The surface this nanobody covers on its target, a DUF3194 domain-containing protein from unclassified Candidatus Bathyarchaeota, consists mainly of an exposed strand edge and the helix beside it. The strand offers backbone hydrogen bonds, while the helix presents hydrophobic side chains flanked by glutamates. Every structure here is computed, and every effect comes from a model's rating of the interface rather than from measurement.

Target: MGRPSVPVSSMTYEAIEELCERAEEAARRYILARVPRRSITDLTITVDAEETEDGDLNVNVDVEVKLSPTMRNFDVEGLVNEAVEASFKAVEDYLGKT

Starting nanobody: QVQLVESGGGLVQPGGSLRLSCAASGSIANAKRVGWYRQAPGEQRESVASMVNERIKMYADSVKGRFTISRDNAKNTVALQMNSLKPEDTAVYYCHALLRRGDDDYDYWGQGTQVTVSS

Predicted starting complex, target first:
Amino acid sequence: MGRPSVPVSSMTYEAIEELCERAEEAARRYILARVPRRSITDLTITVDAEETEDGDLNVNVDVEVKLSPTMRNFDVEGLVNEAVEASFKAVEDYLGKT
Amino acid sequence: QVQLVESGGGLVQPGGSLRLSCAASGSIANAKRVGWYRQAPGEQRESVASMVNERIKMYADSVKGRFTISRDNAKNTVALQMNSLKPEDTAVYYCHALLRRGDDDYDYWGQGTQVTVSS
Repeated sequence: MGRPSVPVSSMTYEAIEELCERAEEAARRYILARVPRRSITDLTITVDAEETEDGDLNVNVDVEVKLSPTMRNFDVEGLVNEAVEASFKAVEDYLGKT
Repeated sequence: QVQLVESGGGLVQPGGSLRLSCAASGSIANAKRVGWYRQAPGEQRESVASMVNERIKMYADSVKGRFTISRDNAKNTVALQMNSLKPEDTAVYYCHALLRRGDDDYDYWGQGTQVTVSS
């Protein structure tokens, strides 16, 4: 007999893990579509989720990109910002709001 | 037609707090997404926080643990509570809503409110 759910969030841990994976993949796919892979010296995307005391799910997105010195005039900050936005959109799509 | 109007910006010391509010002229209860973006001088606009549904709040890492987005459907407002403010948070903050109207999605943006964090 399973115990009743106490958290105000109704998502399972597996669903939360998939949501985070989808957000990470969206940010990664965005970046890889816009710069050559050979130009990337570091690409680290971390998405984690935390349930609050109020029952909300806080999802935090961290995108770190470093490009080779030959790309010194490229707008890395803009790329990162758009990748974060892509992760936000992916979560919206996963939840069926589109 | 929805109009968004931000308020609550200002000058604050590092470590201080501000609460931004966004009032909408039309209903945003059915918005697919509501959120806050910011743009500092000479920088690209960046996503800060977004509500995808009533329970799921997304944040850029730079504001993790310091900012909280919320909304009040009865008052038709979206808020951003900003704590532990840093000089790097200095920017114009924009309210955003994504709404389905008919068969299309429309982005609605506020005019922005200035937040300045300076010692």

Numbering runs sequentially along each chain, without an antibody scheme, and mutations are always in the binder. Each variant is built on and compared with the working design, the best so far.

We begin with K32T and K57R. Binder Lys32, in CDR1, forms a salt bridge with target Glu92; Lys57, in CDR2, forms one with target Asp56 and pairs with the strand's backbone. Predicted binding goes down. Arg57 keeps those contacts, while Thr32 offers only a neutral hydrogen bond. The lost charge may matter, although binder Arg100 now reaches Glu92 and neither mutation is isolated.

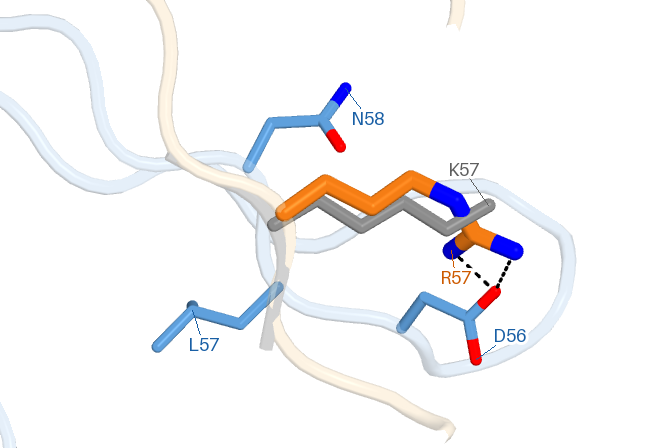
K57R beside target Asp56, Leu57 and Asn58, with the old side chain gray, the new one orange and target residues blue. Each close-up shows one of several predicted models, with close polar atoms joined by dashes; the text counts only contacts that most of the models share.

V52I enlarges a CDR2 valine resting against Val91, Glu92 and Leu95 of the target helix. Computed affinity stands level with the working design's. Isoleucine touches the same residues, so its extra carbon apparently adds little, and valine stays.

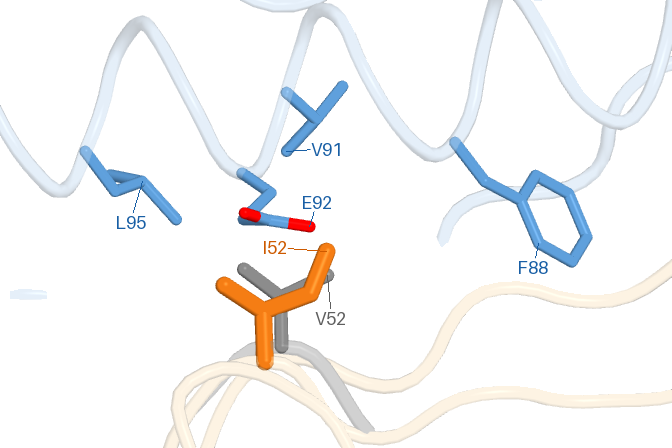
V52I with target Phe88, Val91, Glu92 and Leu95.

A29S and E54Y change a CDR1 alanine with no lasting target contact and a CDR2 glutamate that grazes target Asp56. In the model, this variant looks like a worse binder. Ser29 remains out of contact and Tyr54 marginal, so the contacts do not explain the loss.

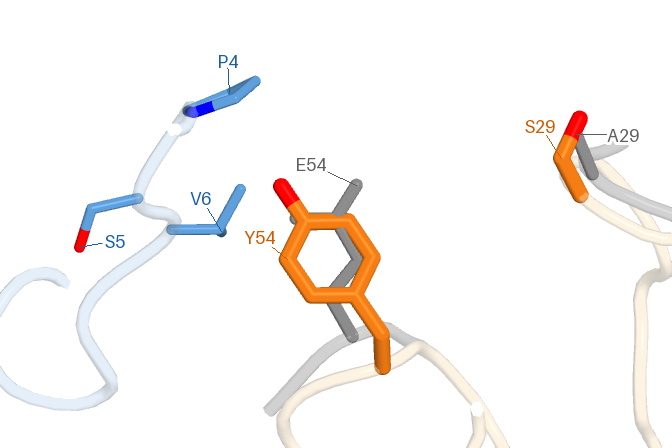
E54Y and A29S, with target Pro4, Ser5 and Val6.

Y59V replaces the CDR2 tyrosine that lies against target Asn58 and bonds through its backbone to target Val59 and Val61. Predicted binding falls sharply. The model cannot place this binder reliably. Valine suits strands, so the missing ring is the likelier cause.

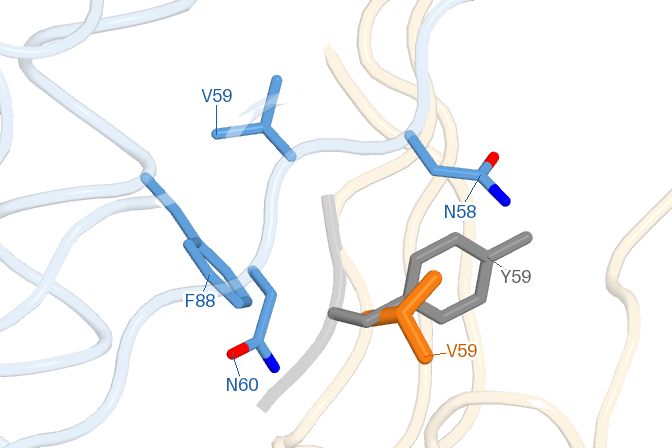
Y59V with target Asn58, Val59, Asn60 and Phe88.

L98V shortens a CDR3 leucine that only brushes target Glu92. Expected affinity is about level with the working design's. Valine makes no consistent contact, suggesting that the leucine contributes little, and the mutation is not kept.

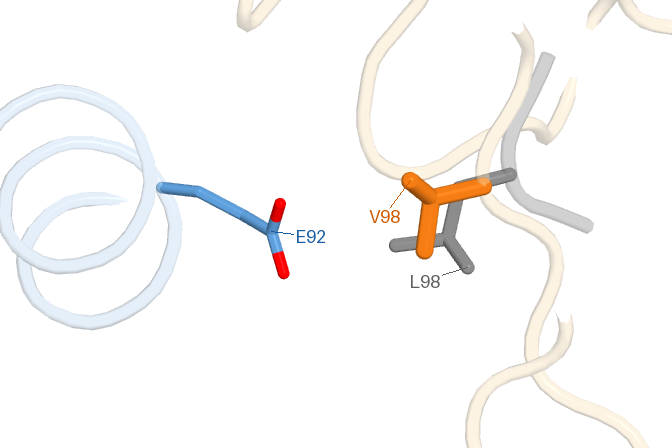
L98V with target Glu92.

N53Y alters a CDR2 asparagine just within reach of target Leu95. The modelled variant looks like neither a better nor a worse binder. Tyrosine settles against target Glu92, Leu95 and Gly96, yet added contact need not mean added affinity. Asparagine stays.

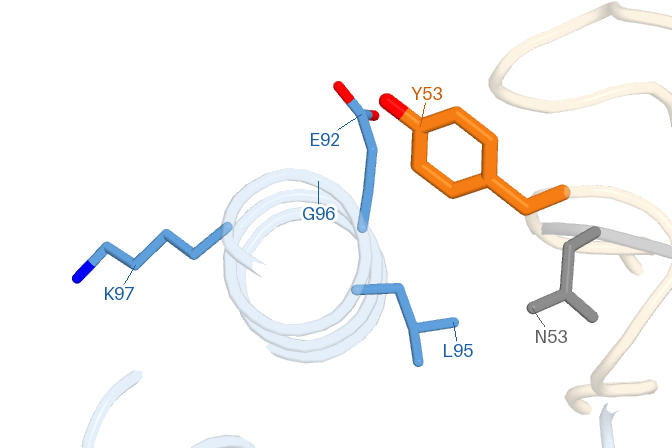
N53Y with target Glu92, Leu95, Gly96 and Lys97.

I56P and M58G come together in CDR2, where Ile56 touches target Leu57 and Leu95, and Met58 touches target Val59, Phe88 and Val91. Computed binding drops steeply. No dependable binding position emerges. Proline and glycine both tend to disrupt strands and both remove hydrophobic bulk here, so either could be responsible.

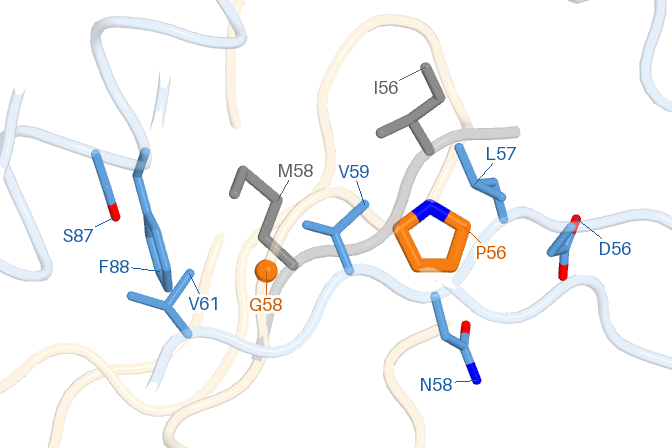
M58G and I56P, laid onto the earlier design's pose, with target Asp56 to Val59, Val61, Ser87 and Phe88.

Y59L returns to the binder tyrosine beside target Asn58. Predicted affinity stands far below the working design's. Leucine still touches Asn58 and bonds to target Val59, but exchanges the backbone pairing with target Val61 for a bond to Asn60. Hydrophobicity alone seems unable to replace the ring.

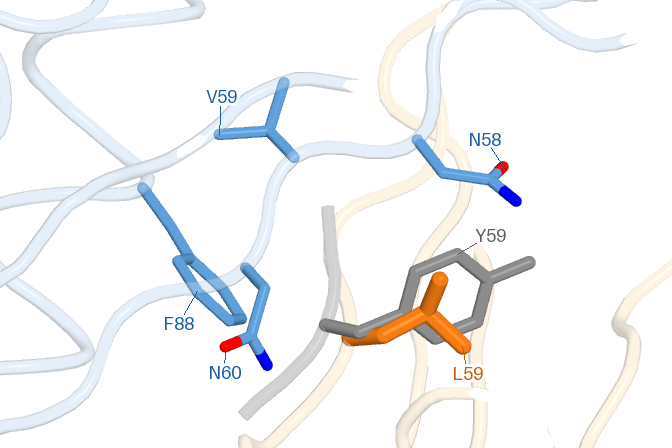
Y59L with target Asn58, Val59, Asn60 and Phe88.

S50L enlarges a CDR2 serine lying against target Phe88. The variant looks like a much worse binder in the prediction. Leucine touches Phe88 too, but the binder loses its backbone bonds to target Val61 and the Lys32 salt bridge. The extra bulk probably wedges the surfaces apart.

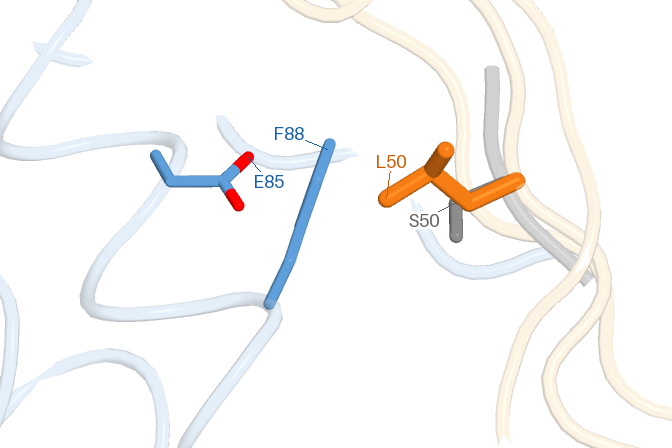
S50L with target Glu85 and Phe88.

L98R revisits the CDR3 leucine at the fringe of target Glu92. Predicted binding goes up. Arginine forms a salt bridge with that glutamate, so length and positive charge probably supply what leucine and valine cannot. This becomes the working design.

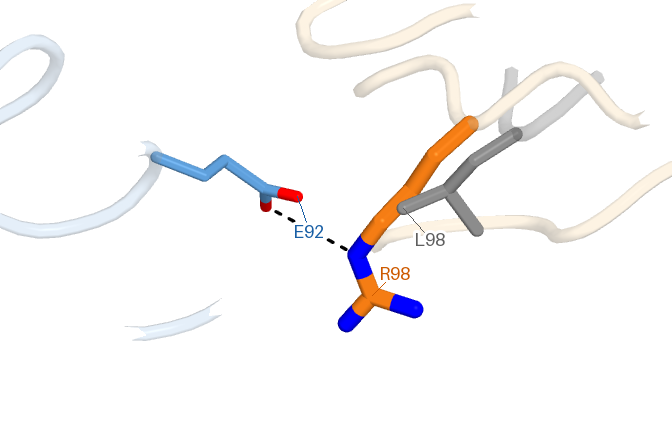
L98R with target Glu92.

R33I replaces a CDR1 arginine that forms salt bridges with target Glu85 and Glu92. Modelled affinity stands below the working design's. Isoleucine loses touch with the target, and binder Ser47 gives up its hydrogen bond to Glu85. Binder Arg45 picks up that glutamate, apparently without making good the loss.

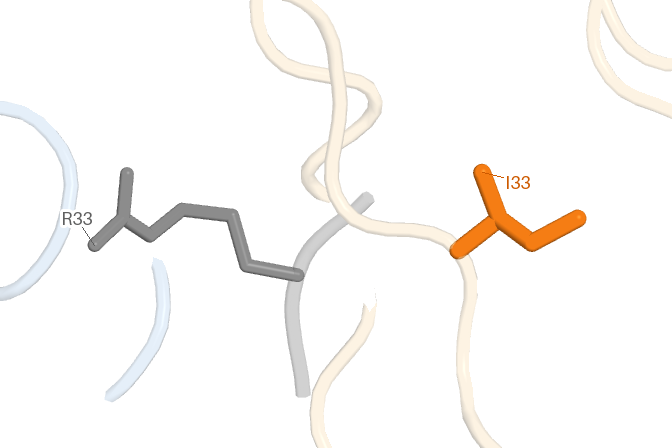
R33I, with the old binder laid onto the new pose and no target residue near enough to draw.

Y59D and R98G replace the binder's ring beside target Asn58 and its CDR3 partner for target Glu92. This is predicted to be a far worse binder. Asp59 keeps the backbone pairing and bonds to target Asn60 but leaves Asn58, while Gly98 contacts nothing consistently. Both losses plausibly contribute.

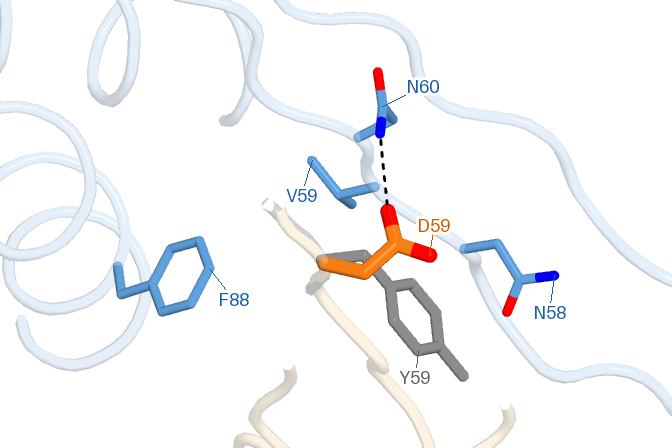
Y59D with target Asn58, Val59, Asn60 and Phe88.

R55Y changes a CDR2 arginine whose backbone bonds to target Leu57. Computed binding stays put. Tyrosine preserves the bond and adds contact with target Val6 and Pro7, suggesting that the backbone matters more than the side chain here. Arginine is retained.

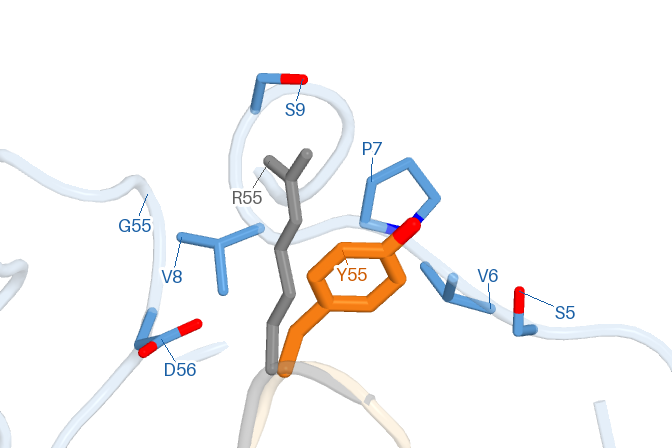
R55Y with target Ser5 to Ser9, Gly55 and Asp56.

R33N and S50I alter the binder arginine spanning target Glu85 and Glu92 and the serine against target Phe88. Expected affinity lies far below the working design's. The model finds no reliable arrangement of the pair. Lost charge and crowding would fit the earlier single mutations, though their shares are unknown.

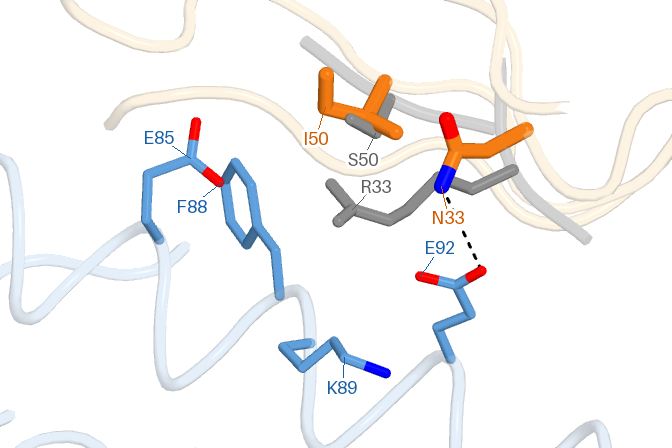
R33N and S50I with target Glu85, Phe88, Lys89 and Glu92.

V52L and Y59F change the binder valine on target Val91, Glu92 and Leu95 and the tyrosine beside target Asn58. The variant looks like a better binder in the model. Both new residues keep their predecessors' contacts, while binder Arg33 gains contact with target Phe88, and Arg98 with Lys89 and Glu92. The fit may be closer, and the hydroxyl seems dispensable, but neither mutation can take sole credit. Both enter the working design.

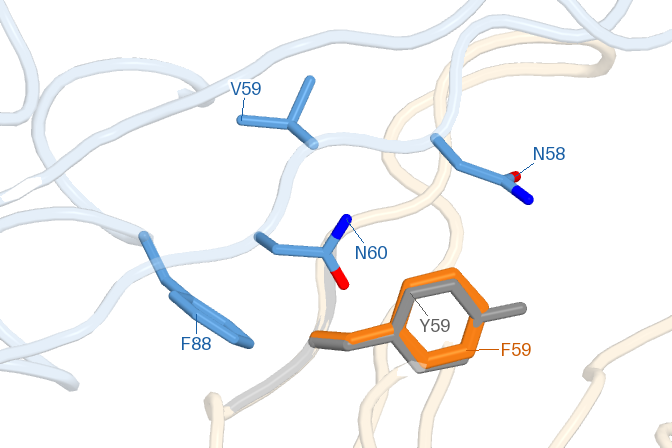
Y59F with target Asn58, Val59, Asn60 and Phe88.

K32P and F59L replace the binder lysine paired with target Glu92 and the ring against target Asn58. Predicted binding goes down heavily. Pro32 touches Glu92 without a salt bridge, and Leu59 keeps the strand contacts. The earlier Y59L suggests that losing the ring could suffice, although proline may add to the cost.

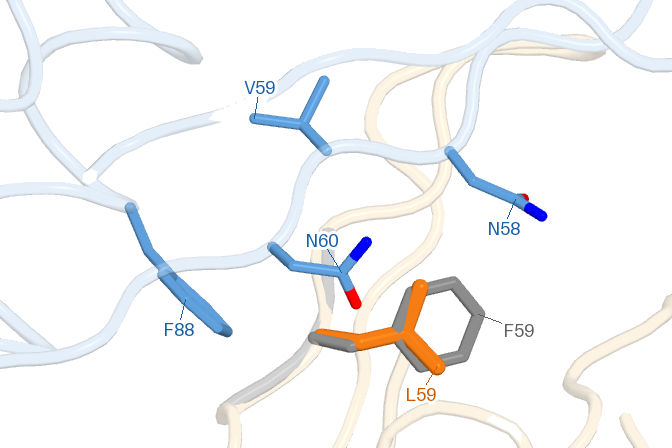
F59L with target Asn58, Val59, Asn60 and Phe88.

K32Y and K57Y replace the binder lysines paired with target Glu92 and Asp56. Computed affinity stands far below the working design's. Tyr32 hydrogen-bonds to Glu92 and Tyr57 lies against target Asp56 and Asn58, but the salt bridges are gone, and binder Arg33 and Met58 lose some packing. Neutral rings seem poor substitutes for charge here.

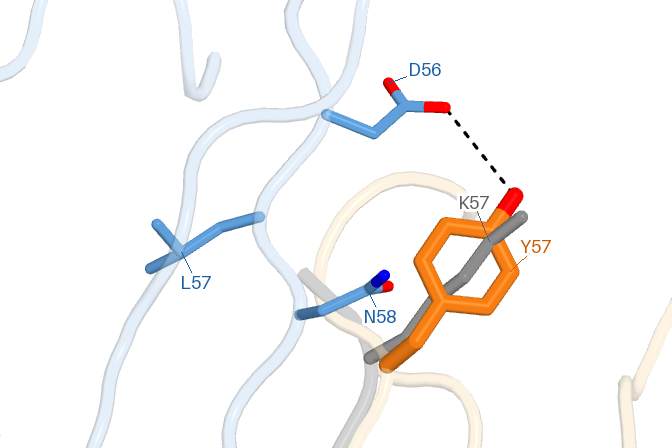
K57Y with target Asp56, Leu57 and Asn58.

L52W enlarges the binder leucine on target Val91, Glu92 and Leu95. The modelled variant looks like a much worse binder. Tryptophan keeps these contacts and also reaches target Phe88, so the contacts give no clear explanation. Its double ring may be too bulky to sit comfortably.

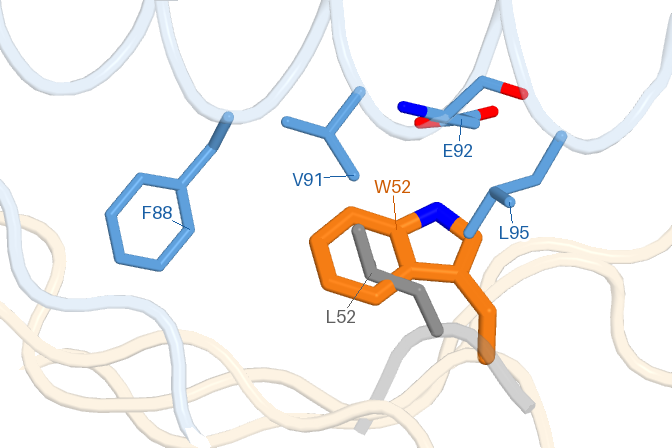
L52W with target Phe88, Val91, Glu92 and Leu95.

L52Y and E54D change that same binder leucine and the glutamate skimming target Asp56. Predicted binding goes up. Tyr52 keeps the helix contacts and hydrogen-bonds to the backbone of target Phe88, while Asp54 stays marginal. A slimmer ring with an anchoring hydroxyl may explain the contrast with tryptophan, though Asp54 could contribute. Both mutations are kept.

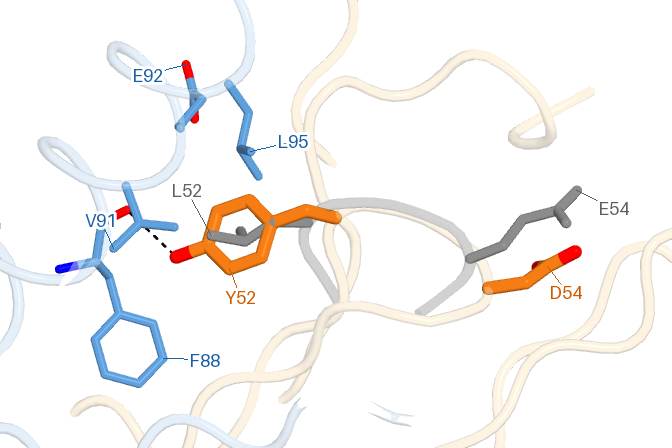
L52Y and E54D with target Phe88, Val91, Glu92 and Leu95.

This last variant is the best overall. It carries L52Y, E54D, Y59F and L98R relative to the start, with a confidently modelled interface and far better predicted binding.

Final nanobody: QVQLVESGGGLVQPGGSLRLSCAASGSIANAKRVGWYRQAPGEQRESVASMYNDRIKMFADSVKGRFTISRDNAKNTVALQMNSLKPEDTAVYYCHARLRRGDDDYDYWGQGTQVTVSS

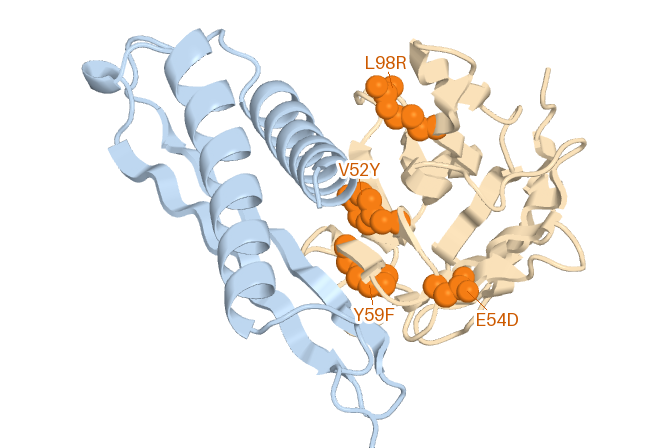
The final complex, with the target pale blue, the binder pale orange and side chains that differ from the start as orange spheres.

Along the target strand, the predictions favor a binder whose CDR2 pairs backbone to backbone with Leu57, Val59 and Val61, with an aromatic ring at binder position 59 beside target Asn58. On the helix's hydrophobic patch of Phe88, Val91 and Leu95, they favor a small residue at binder position 50 and leucine or tyrosine at 52, supported by the hydrophobic Ile56 and Met58. Around that patch they favor positive charge: binder Arg33 for target Glu85 and Glu92, and Arg98 for Glu92. Binder Lys32 and Lys57, facing target Glu92 and Asp56, also seem worth keeping, though that evidence comes only from paired mutations.

The predictions argue against bulk at binder position 50, tryptophan at 52, non-aromatic residues at 59, proline at 56 combined with glycine at 58, and removing the salt bridges. Rings at the peripheral positions 53 and 55 add contact without a predicted gain.